User: The target is a bacterial MJ1316 RNA cyclic group end recognition domain-containing protein. Its site mixes charged side chains, many of them arginines, with nonpolar groups and loop backbone. How can a 70-residue minibinder repay the cost of stripping water from such a surface?

Target: MQPVQDLLHRIQWDKAFADADFEIGYYDRIEDRIILVPFSALHFRKDDRFAFELYDSSGQIHSVPFHRVREIYRDGKCIWRRVSK

Starting binder: QKRRLINEFDRLMDQLAFLGMSDDRLDIYLDRFKSALSNGDISGMKSTLEILKEAVKEAKAAAAAAAHHQ

Backbone model:
Amino acid sequence: MQPVQDLLHRIQWDKAFADADFEIGYYDRIEDRIILVPFSALHFRKDDRFAFELYDSSGQIHSVPFHRVREIYRDGKCIWRRVSK
Amino acid sequence: QKRRLINEFDRLMDQLAFLGMSDDRLDIYLDRFKSALSNGDISGMKSTLEILKEAVKEAKAAAAAAAHHQ
């Protein structure tokens, strides 16, 4: 099984692979569901190698650890999924 | 060095998540490793990795036992 960190890194830096529309599904404990966001909405901080950040409409930062990622879609097709509950 | 330990941490965390470990436990391991990394505590990073390796062995053994159990 490829670690999700490796796949996210590939989307960031592998131009041939990244030439597609990617969506990232992560588990949100407050909403108690998987939330799907476009990869373009993710921000990767230099000082935190273990999470990405999302900004809400008020500009507040929401940090999501990579282990909460559940699904990744490329052009609407699931290319990676964590099967557990 | 540090990079190798970080890559190993990412791999083990993903294995544990795949094997069904709870987000609460994964958060604990993450906090522990991040703290060691930010302090330059190589020994702490390595000890956390050993804990993760044992947790992976236990989770794989539990999964194998469940697959054979009827």
């Amino acid at each position: 099984m490829q670690p999700v960190q490796d796949l996210l890194h590939r989307i960031q830096w592998d131009k041939a692979f990244a030439d597609a529309d990617f969506e990232i599904g992560y588990y949100d404990r407050i909403e108690d569901r998987i939330i799907l966001v476009p990869f373009s909405a993710l921000h990767f901080r230099k000082d935190d190698r273990f999470a990405f950040e999302l900004y809400d409409s008020s500009g507040q930062i929401h940090s999501v650890p990579f282990h909460r990622v559940r699904e990744i879609y490329r052009d609407g097709k699931c290319i990676w999924r964590r099967v557990s509950k | 060095q540090k990079r190798r330990l970080i890559n190993e941490f990412d791999r083990l965390m993903d294995q544990l998540a795949f094997l069904g470990m709870s987000d609460d436990r994964l958060d604990i391991y993450l906090d522990r490793f991040k703290s060691a990394l930010s302090n330059g505590d190589i020994s702490g990073m390595k000890s956390t990795l050993e804990i993760l390796k044992e947790a992976v062995k236990e989770a794989k053994a539990a999964a194998a036992a469940a697959a054979h159990h009827q």

Reply: We can judge by comparing each mutant with the incumbent, the best design so far. Every structure and binding effect here is computed rather than measured, resting on a prediction model's assessment of the interface.

User: What does I6K do in the binder's first helix?

Reply: Predicted affinity falls. A branched hydrocarbon becomes a flexible cation, but neither the start nor this mutant can be placed reliably on the target, so contacts offer no explanation.

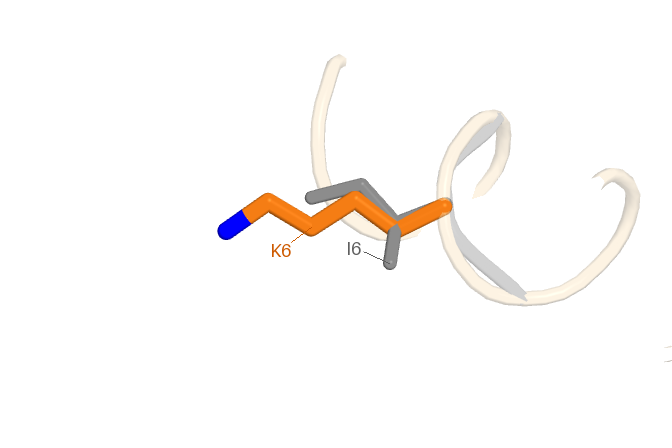
I6K, with the old binder overlaid on the new pose, the old side chain gray and the new orange; target residues, elsewhere blue, are too distant to appear. Here and below, any dashes link polar atoms that lie close in one sampled model; the description keeps to bonds found in a majority of the models.

User: And D24E with L26T, in the second helix?

Reply: The pair is predicted to be damaging. One acid lengthens and a leucine becomes smaller and more polar. Docking remains uncertain, and the effects cannot be separated.

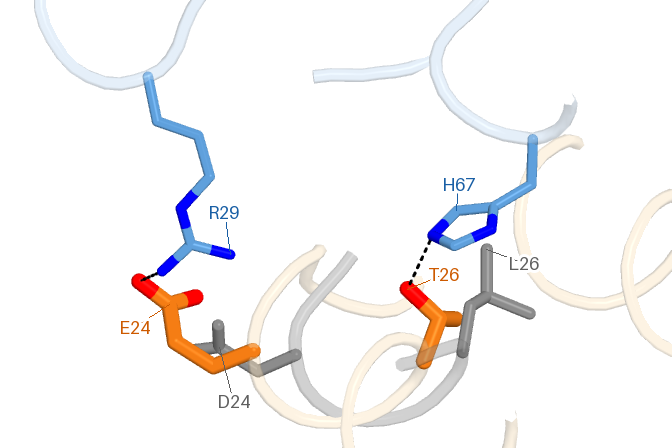
L26T and D24E, with target Arg29 and His67.

User: What about R11E in the first helix?

Reply: Predicted affinity is about level. The charge reversal leaves the binding mode unresolved, and the start remains the incumbent.

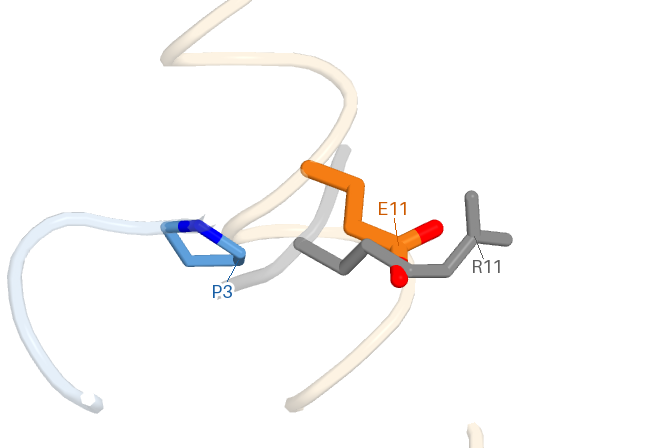
R11E, with target Pro3.

User: How does K34Y fare in the second helix?

Reply: It lowers predicted affinity. An aromatic ring replaces a charge, but without a trustworthy complex the cause is unclear.

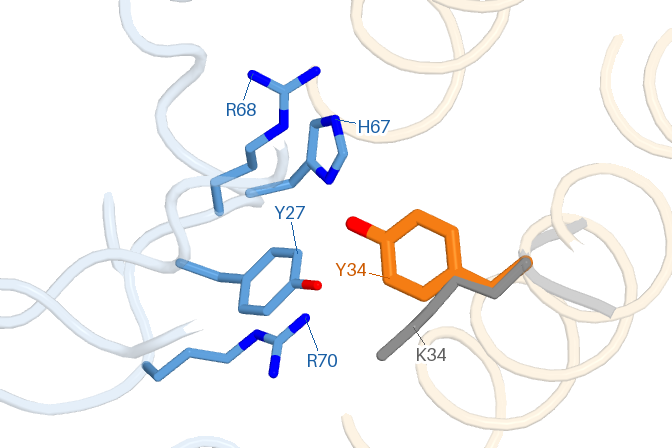
K34Y, with the old binder overlaid on the new pose, and target Tyr27, His67, Arg68 and Arg70.

User: Suppose D14Q and L30V come together, one in each helix?

Reply: Predicted affinity falls. An acid becomes a longer, neutral amide while a hydrophobic side chain shrinks. Placement is still uncertain, and neither substitution can be blamed individually.

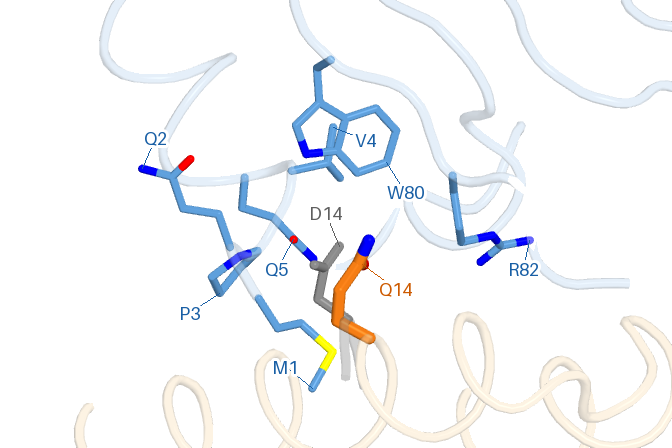
D14Q, with target Met1, Pro3, Val4 and Arg82.

User: What happens with D14E?

Reply: Predicted affinity rises sharply, making this mutant the incumbent. Where the Asp14 binder has no settled position, this one docks: its Glu14 rests against target Met1 and Pro3, hydrogen-bonds to the Val4 backbone and forms a salt bridge with Arg82. The extra methylene probably lets the same charge reach both polar partners.

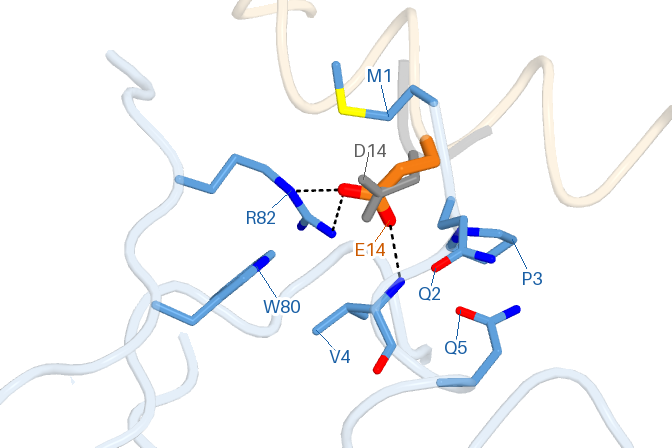
D14E, with target Met1, Pro3, Val4 and Arg82.

User: And D27N in the second helix?

Reply: This is predicted to be damaging. Binder Asp27 hydrogen-bonds to target His67 and pairs with Arg68; neutral asparagine keeps only the hydrogen bond. Binder Asp23 also rearranges, exchanging target Arg70 for salt bridges with Arg29 and Arg68 and a hydrogen bond to His67. That apparently fails to repay the lost charge.

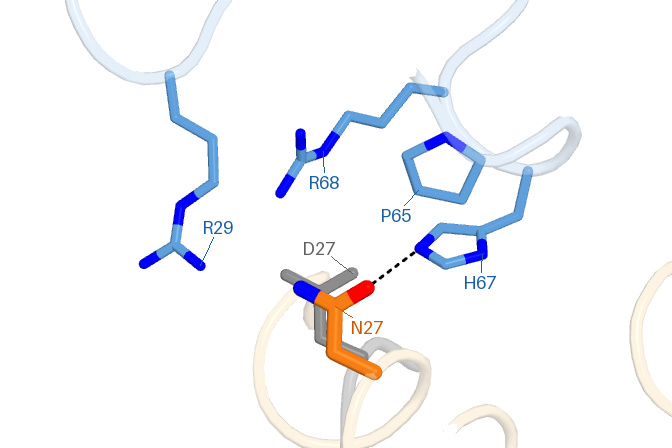
D27N, with target Arg29, Pro65, His67 and Arg68.

User: What does D24E do alone?

Reply: Predicted affinity holds steady, so the incumbent stays. Either acid forms a salt bridge with target Arg29, and extra reach seems to add nothing here.

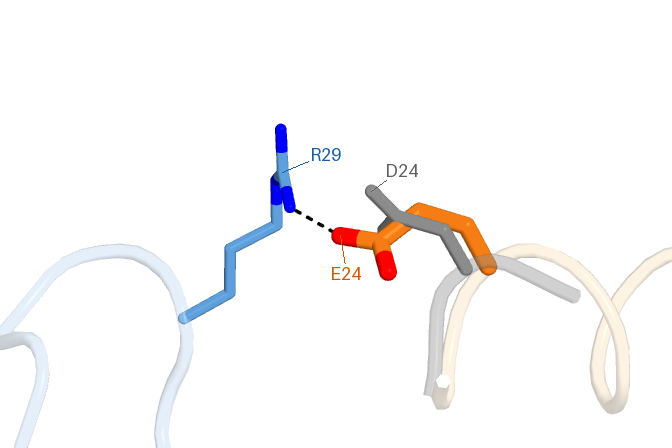
D24E, with target Arg29.

User: What if R3E, in the first helix, accompanies D24E?

Reply: Predicted affinity rises, and both substitutions are carried forward. Binder Arg3 has no consistent partner, whereas Glu3 forms a salt bridge with target Arg49. Binder Glu24 now only grazes target Arg29. Since D24E alone is neutral, R3E probably drives the gain, perhaps by removing a positive charge that faces a basic surface.

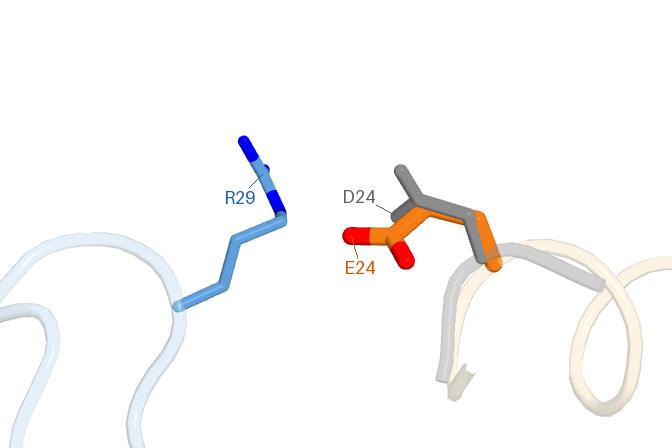
D24E in the double mutant, with target Arg29.

User: What follows from E14D on this background?

Reply: Predicted affinity falls steeply. Binder Glu14 engages target Met1, Pro3, Val4 and Arg82, but with aspartate there is no longer a dependable docking. The charge is unchanged, which points to reach as the requirement.

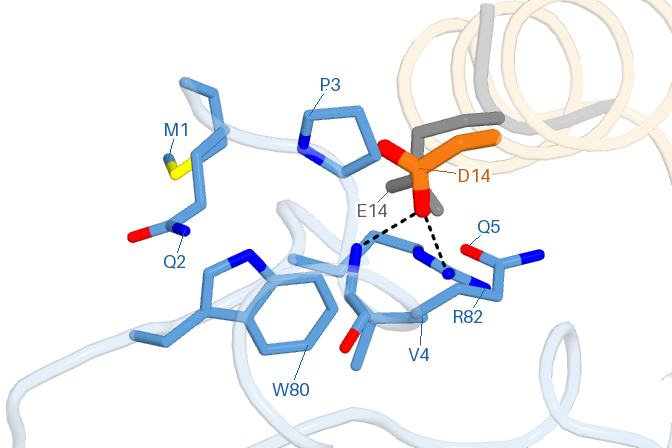
E14D, with target Met1, Pro3, Val4 and Arg82.

User: And D27N in the present incumbent?

Reply: It is predicted to be severely damaging. The acid linking target His67 and Arg68 becomes an amide, and this time the whole placement turns uncertain. The side chains have similar shapes, so charge is the likely issue in both backgrounds.

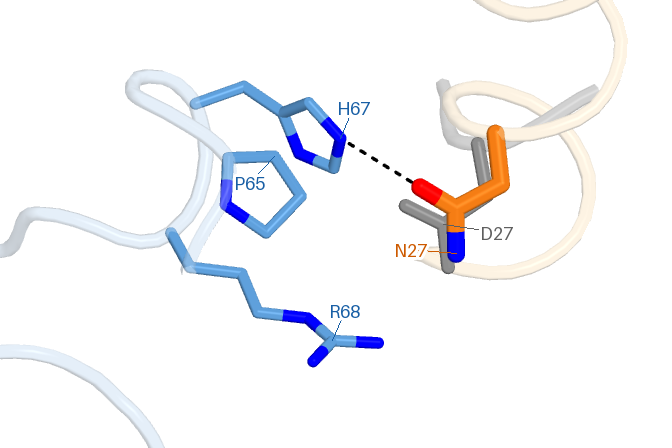
D27N, with target Pro65, His67 and Arg68.

User: How about E3Y?

Reply: Tyrosine is predicted to be tolerated, though the incumbent keeps Glu3. The salt bridge to target Arg49 gives way to a glancing contact at no clear cost. This suggests that being rid of binder Arg3 matters more than gaining that bridge.

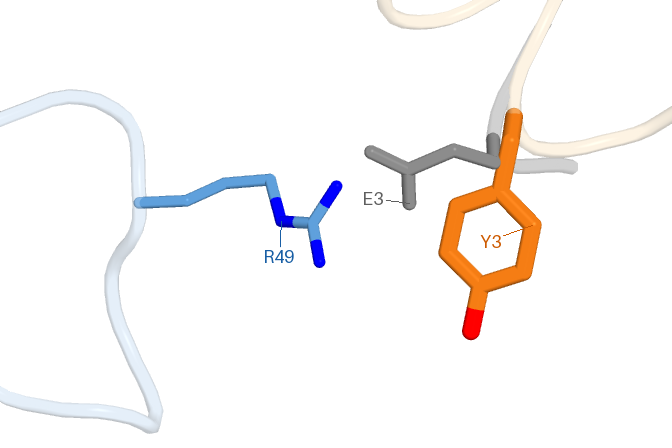
E3Y, with target Arg49.

User: What do D23W and L37H do in the second helix?

Reply: Together they cause a large fall in predicted affinity. Binder Asp23 lies against target His67 and Arg68 and forms salt bridges with Arg68 and Arg70; tryptophan instead leans on target Tyr27 and Arg29. Binder Leu37 packs against target Phe50, which histidine scarcely reaches.

Elsewhere, binder Asn7 and Asp10 pick up target Arg49, binder Asp27 gains target Arg29, and binder Lys34 loses target Asp48. Lost charge pairing and poorer nonpolar packing are both plausible causes, but neither substitution is isolated.

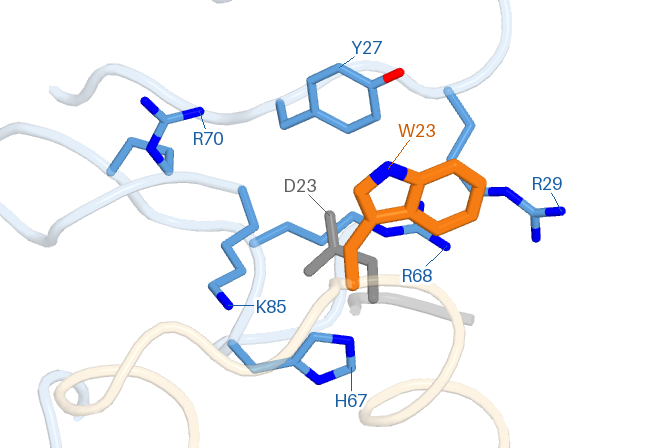
D23W, with target Tyr27, Arg29, His67, Arg68 and Arg70.

User: What about F18N in the first helix?

Reply: It is predicted to be strongly advantageous and joins the incumbent. Binder Phe18 touches only target Met1. Asparagine keeps that contact, packs against target Val83 and hydrogen-bonds to Arg82 and the Val83 backbone, while its own backbone bonds to target Ser84.

Target Lys85 also gains a hydrogen bond with the backbone of binder Met21 and a salt bridge with binder Asp23, although binder Met13 loosens from target His67. A small amide, able to donate and accept hydrogen bonds, seems to suit the target's terminal loop better than a phenyl ring.

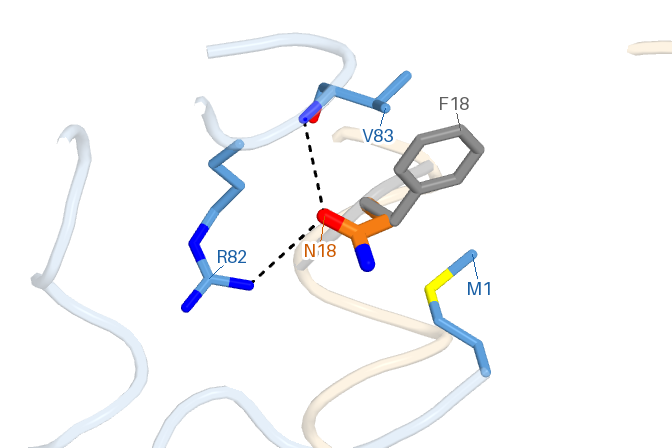
F18N, with target Met1, Arg82 and Val83.

User: And M13S in the same helix?

Reply: Predicted affinity falls a long way. Binder Met13 only brushes target His67, serine has no lasting target contact, and binder Glu14 loses its packing against target Met1. These changes hardly explain so large an effect. Methionine may support the binder's own helix packing, but that is conjecture.

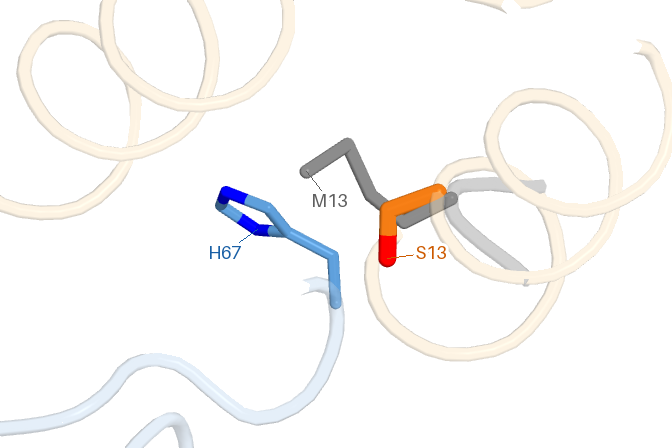
M13S, with target His67.

User: What does K34V do?

Reply: The substitution is predicted to be damaging. Binder Lys34 both pairs with target Asp48 and lies against Phe50. Valine preserves only the packing, so the missing salt bridge is the likely cost.

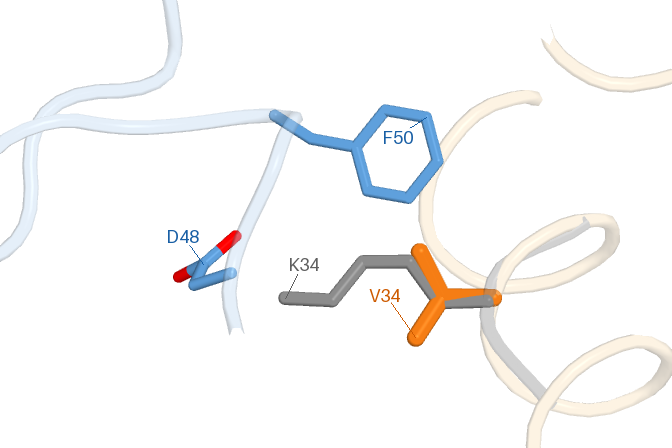
K34V, with target Asp48 and Phe50.

User: How does N7W fare in the first helix?

Reply: Predicted affinity is essentially unchanged, and the incumbent stands. Binder Asn7 has marginal contact with target Arg49, and tryptophan finds no stable partner, so its bulk apparently goes unused.

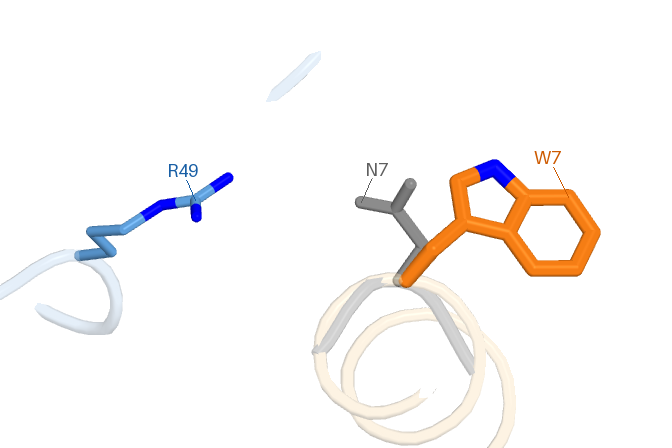
N7W, with target Arg49.

User: And A17R, further along that helix?

Reply: A steep fall in predicted affinity follows. Binder Ala17 sits against target Arg82. Arginine keeps that contact and hydrogen-bonds to the backbone of target Lys85, but brings positive charge close to Arg70 and Arg82.

Binder Asn18 loses its bond to target Ser84, and binder Met21 and Asp23 lose target Lys85. New links from binder Asp23 to target His67 and binder Glu24 to target Arg29 do not compensate. Repulsion and crowding probably disturb the contacts around the terminal loop.

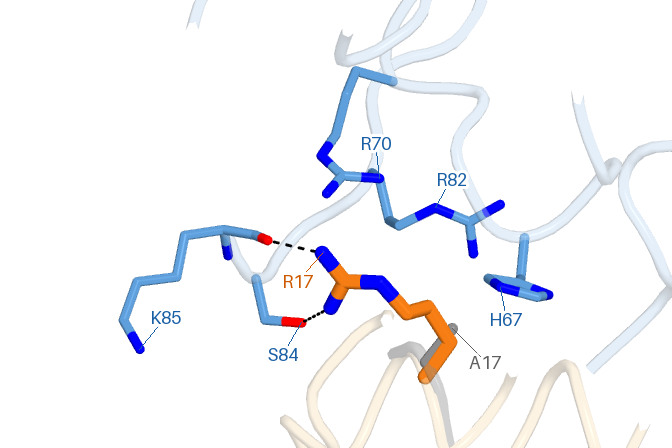
A17R, with target Arg70, Arg82, Ser84 and Lys85.

User: What about D10M with E14V, both in the first helix?

Reply: They are predicted to be highly damaging together. Binder Asp10 packs against target Pro3 and hydrogen-bonds to Gln5, while binder Glu14 links the target's first residues with Arg82. With both acids made nonpolar, no reliable complex emerges. Lost polar bonding is a reasonable explanation, though each substitution's share is unknown.

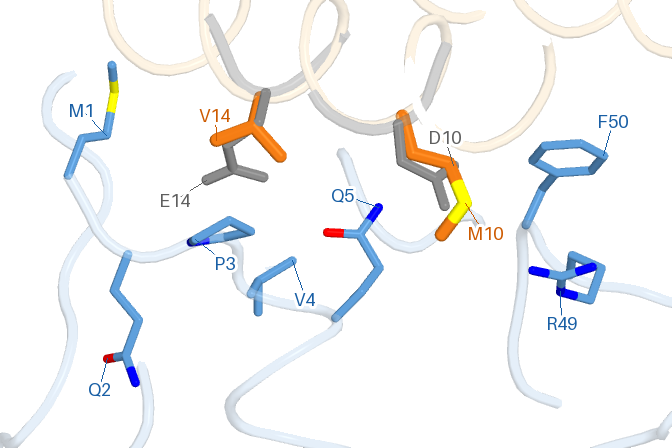
E14V and D10M, with target Met1, Pro3, Val4 and Gln5.

User: Which design is best overall?

Reply: The incumbent carrying R3E, D14E, F18N and D24E. Its predicted affinity is far above that of the start, and its interface is confidently modelled.

Final binder: QKERLINEFDRLMEQLANLGMSDERLDIYLDRFKSALSNGDISGMKSTLEILKEAVKEAKAAAAAAAHHQ

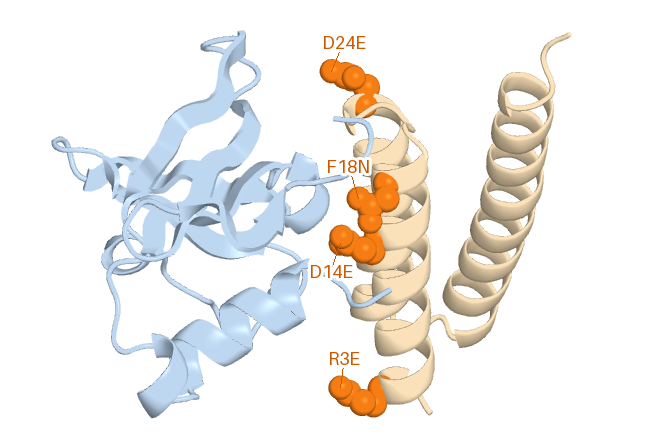
The final complex, with the target pale blue, the binder pale orange and side chains that differ from the start as orange spheres.

User: So what does this target want from a binder?

Reply: The predictions favor precisely placed polar groups. In the binder's first helix, position 14 wants glutamate, long enough to join the target's Val4 backbone and Arg82. Position 18 favors asparagine, which hydrogen-bonds to the terminal loop, and a small alanine suits position 17. Methionine is worth keeping at 13, though its role is unclear.

In the second helix, the predictions favor an acid at 27, and probably at 23, facing the basic patch around target His67 and Arg68. Lysine at 34 complements target Asp48. Binder Ile6, Phe9, Leu30, Phe33 and Leu37 provide a hydrophobic surface for target Phe50, although their individual contributions to the final complex are unresolved. Binder positions 7 and 24 appear more permissive, and position 3 accepts glutamate or tyrosine.

The predictions argue against shortening binder Glu14, neutralizing Asp27, trimming Met13 to serine, removing the charge of Lys34, or putting arginine at 17 among the target's own arginines.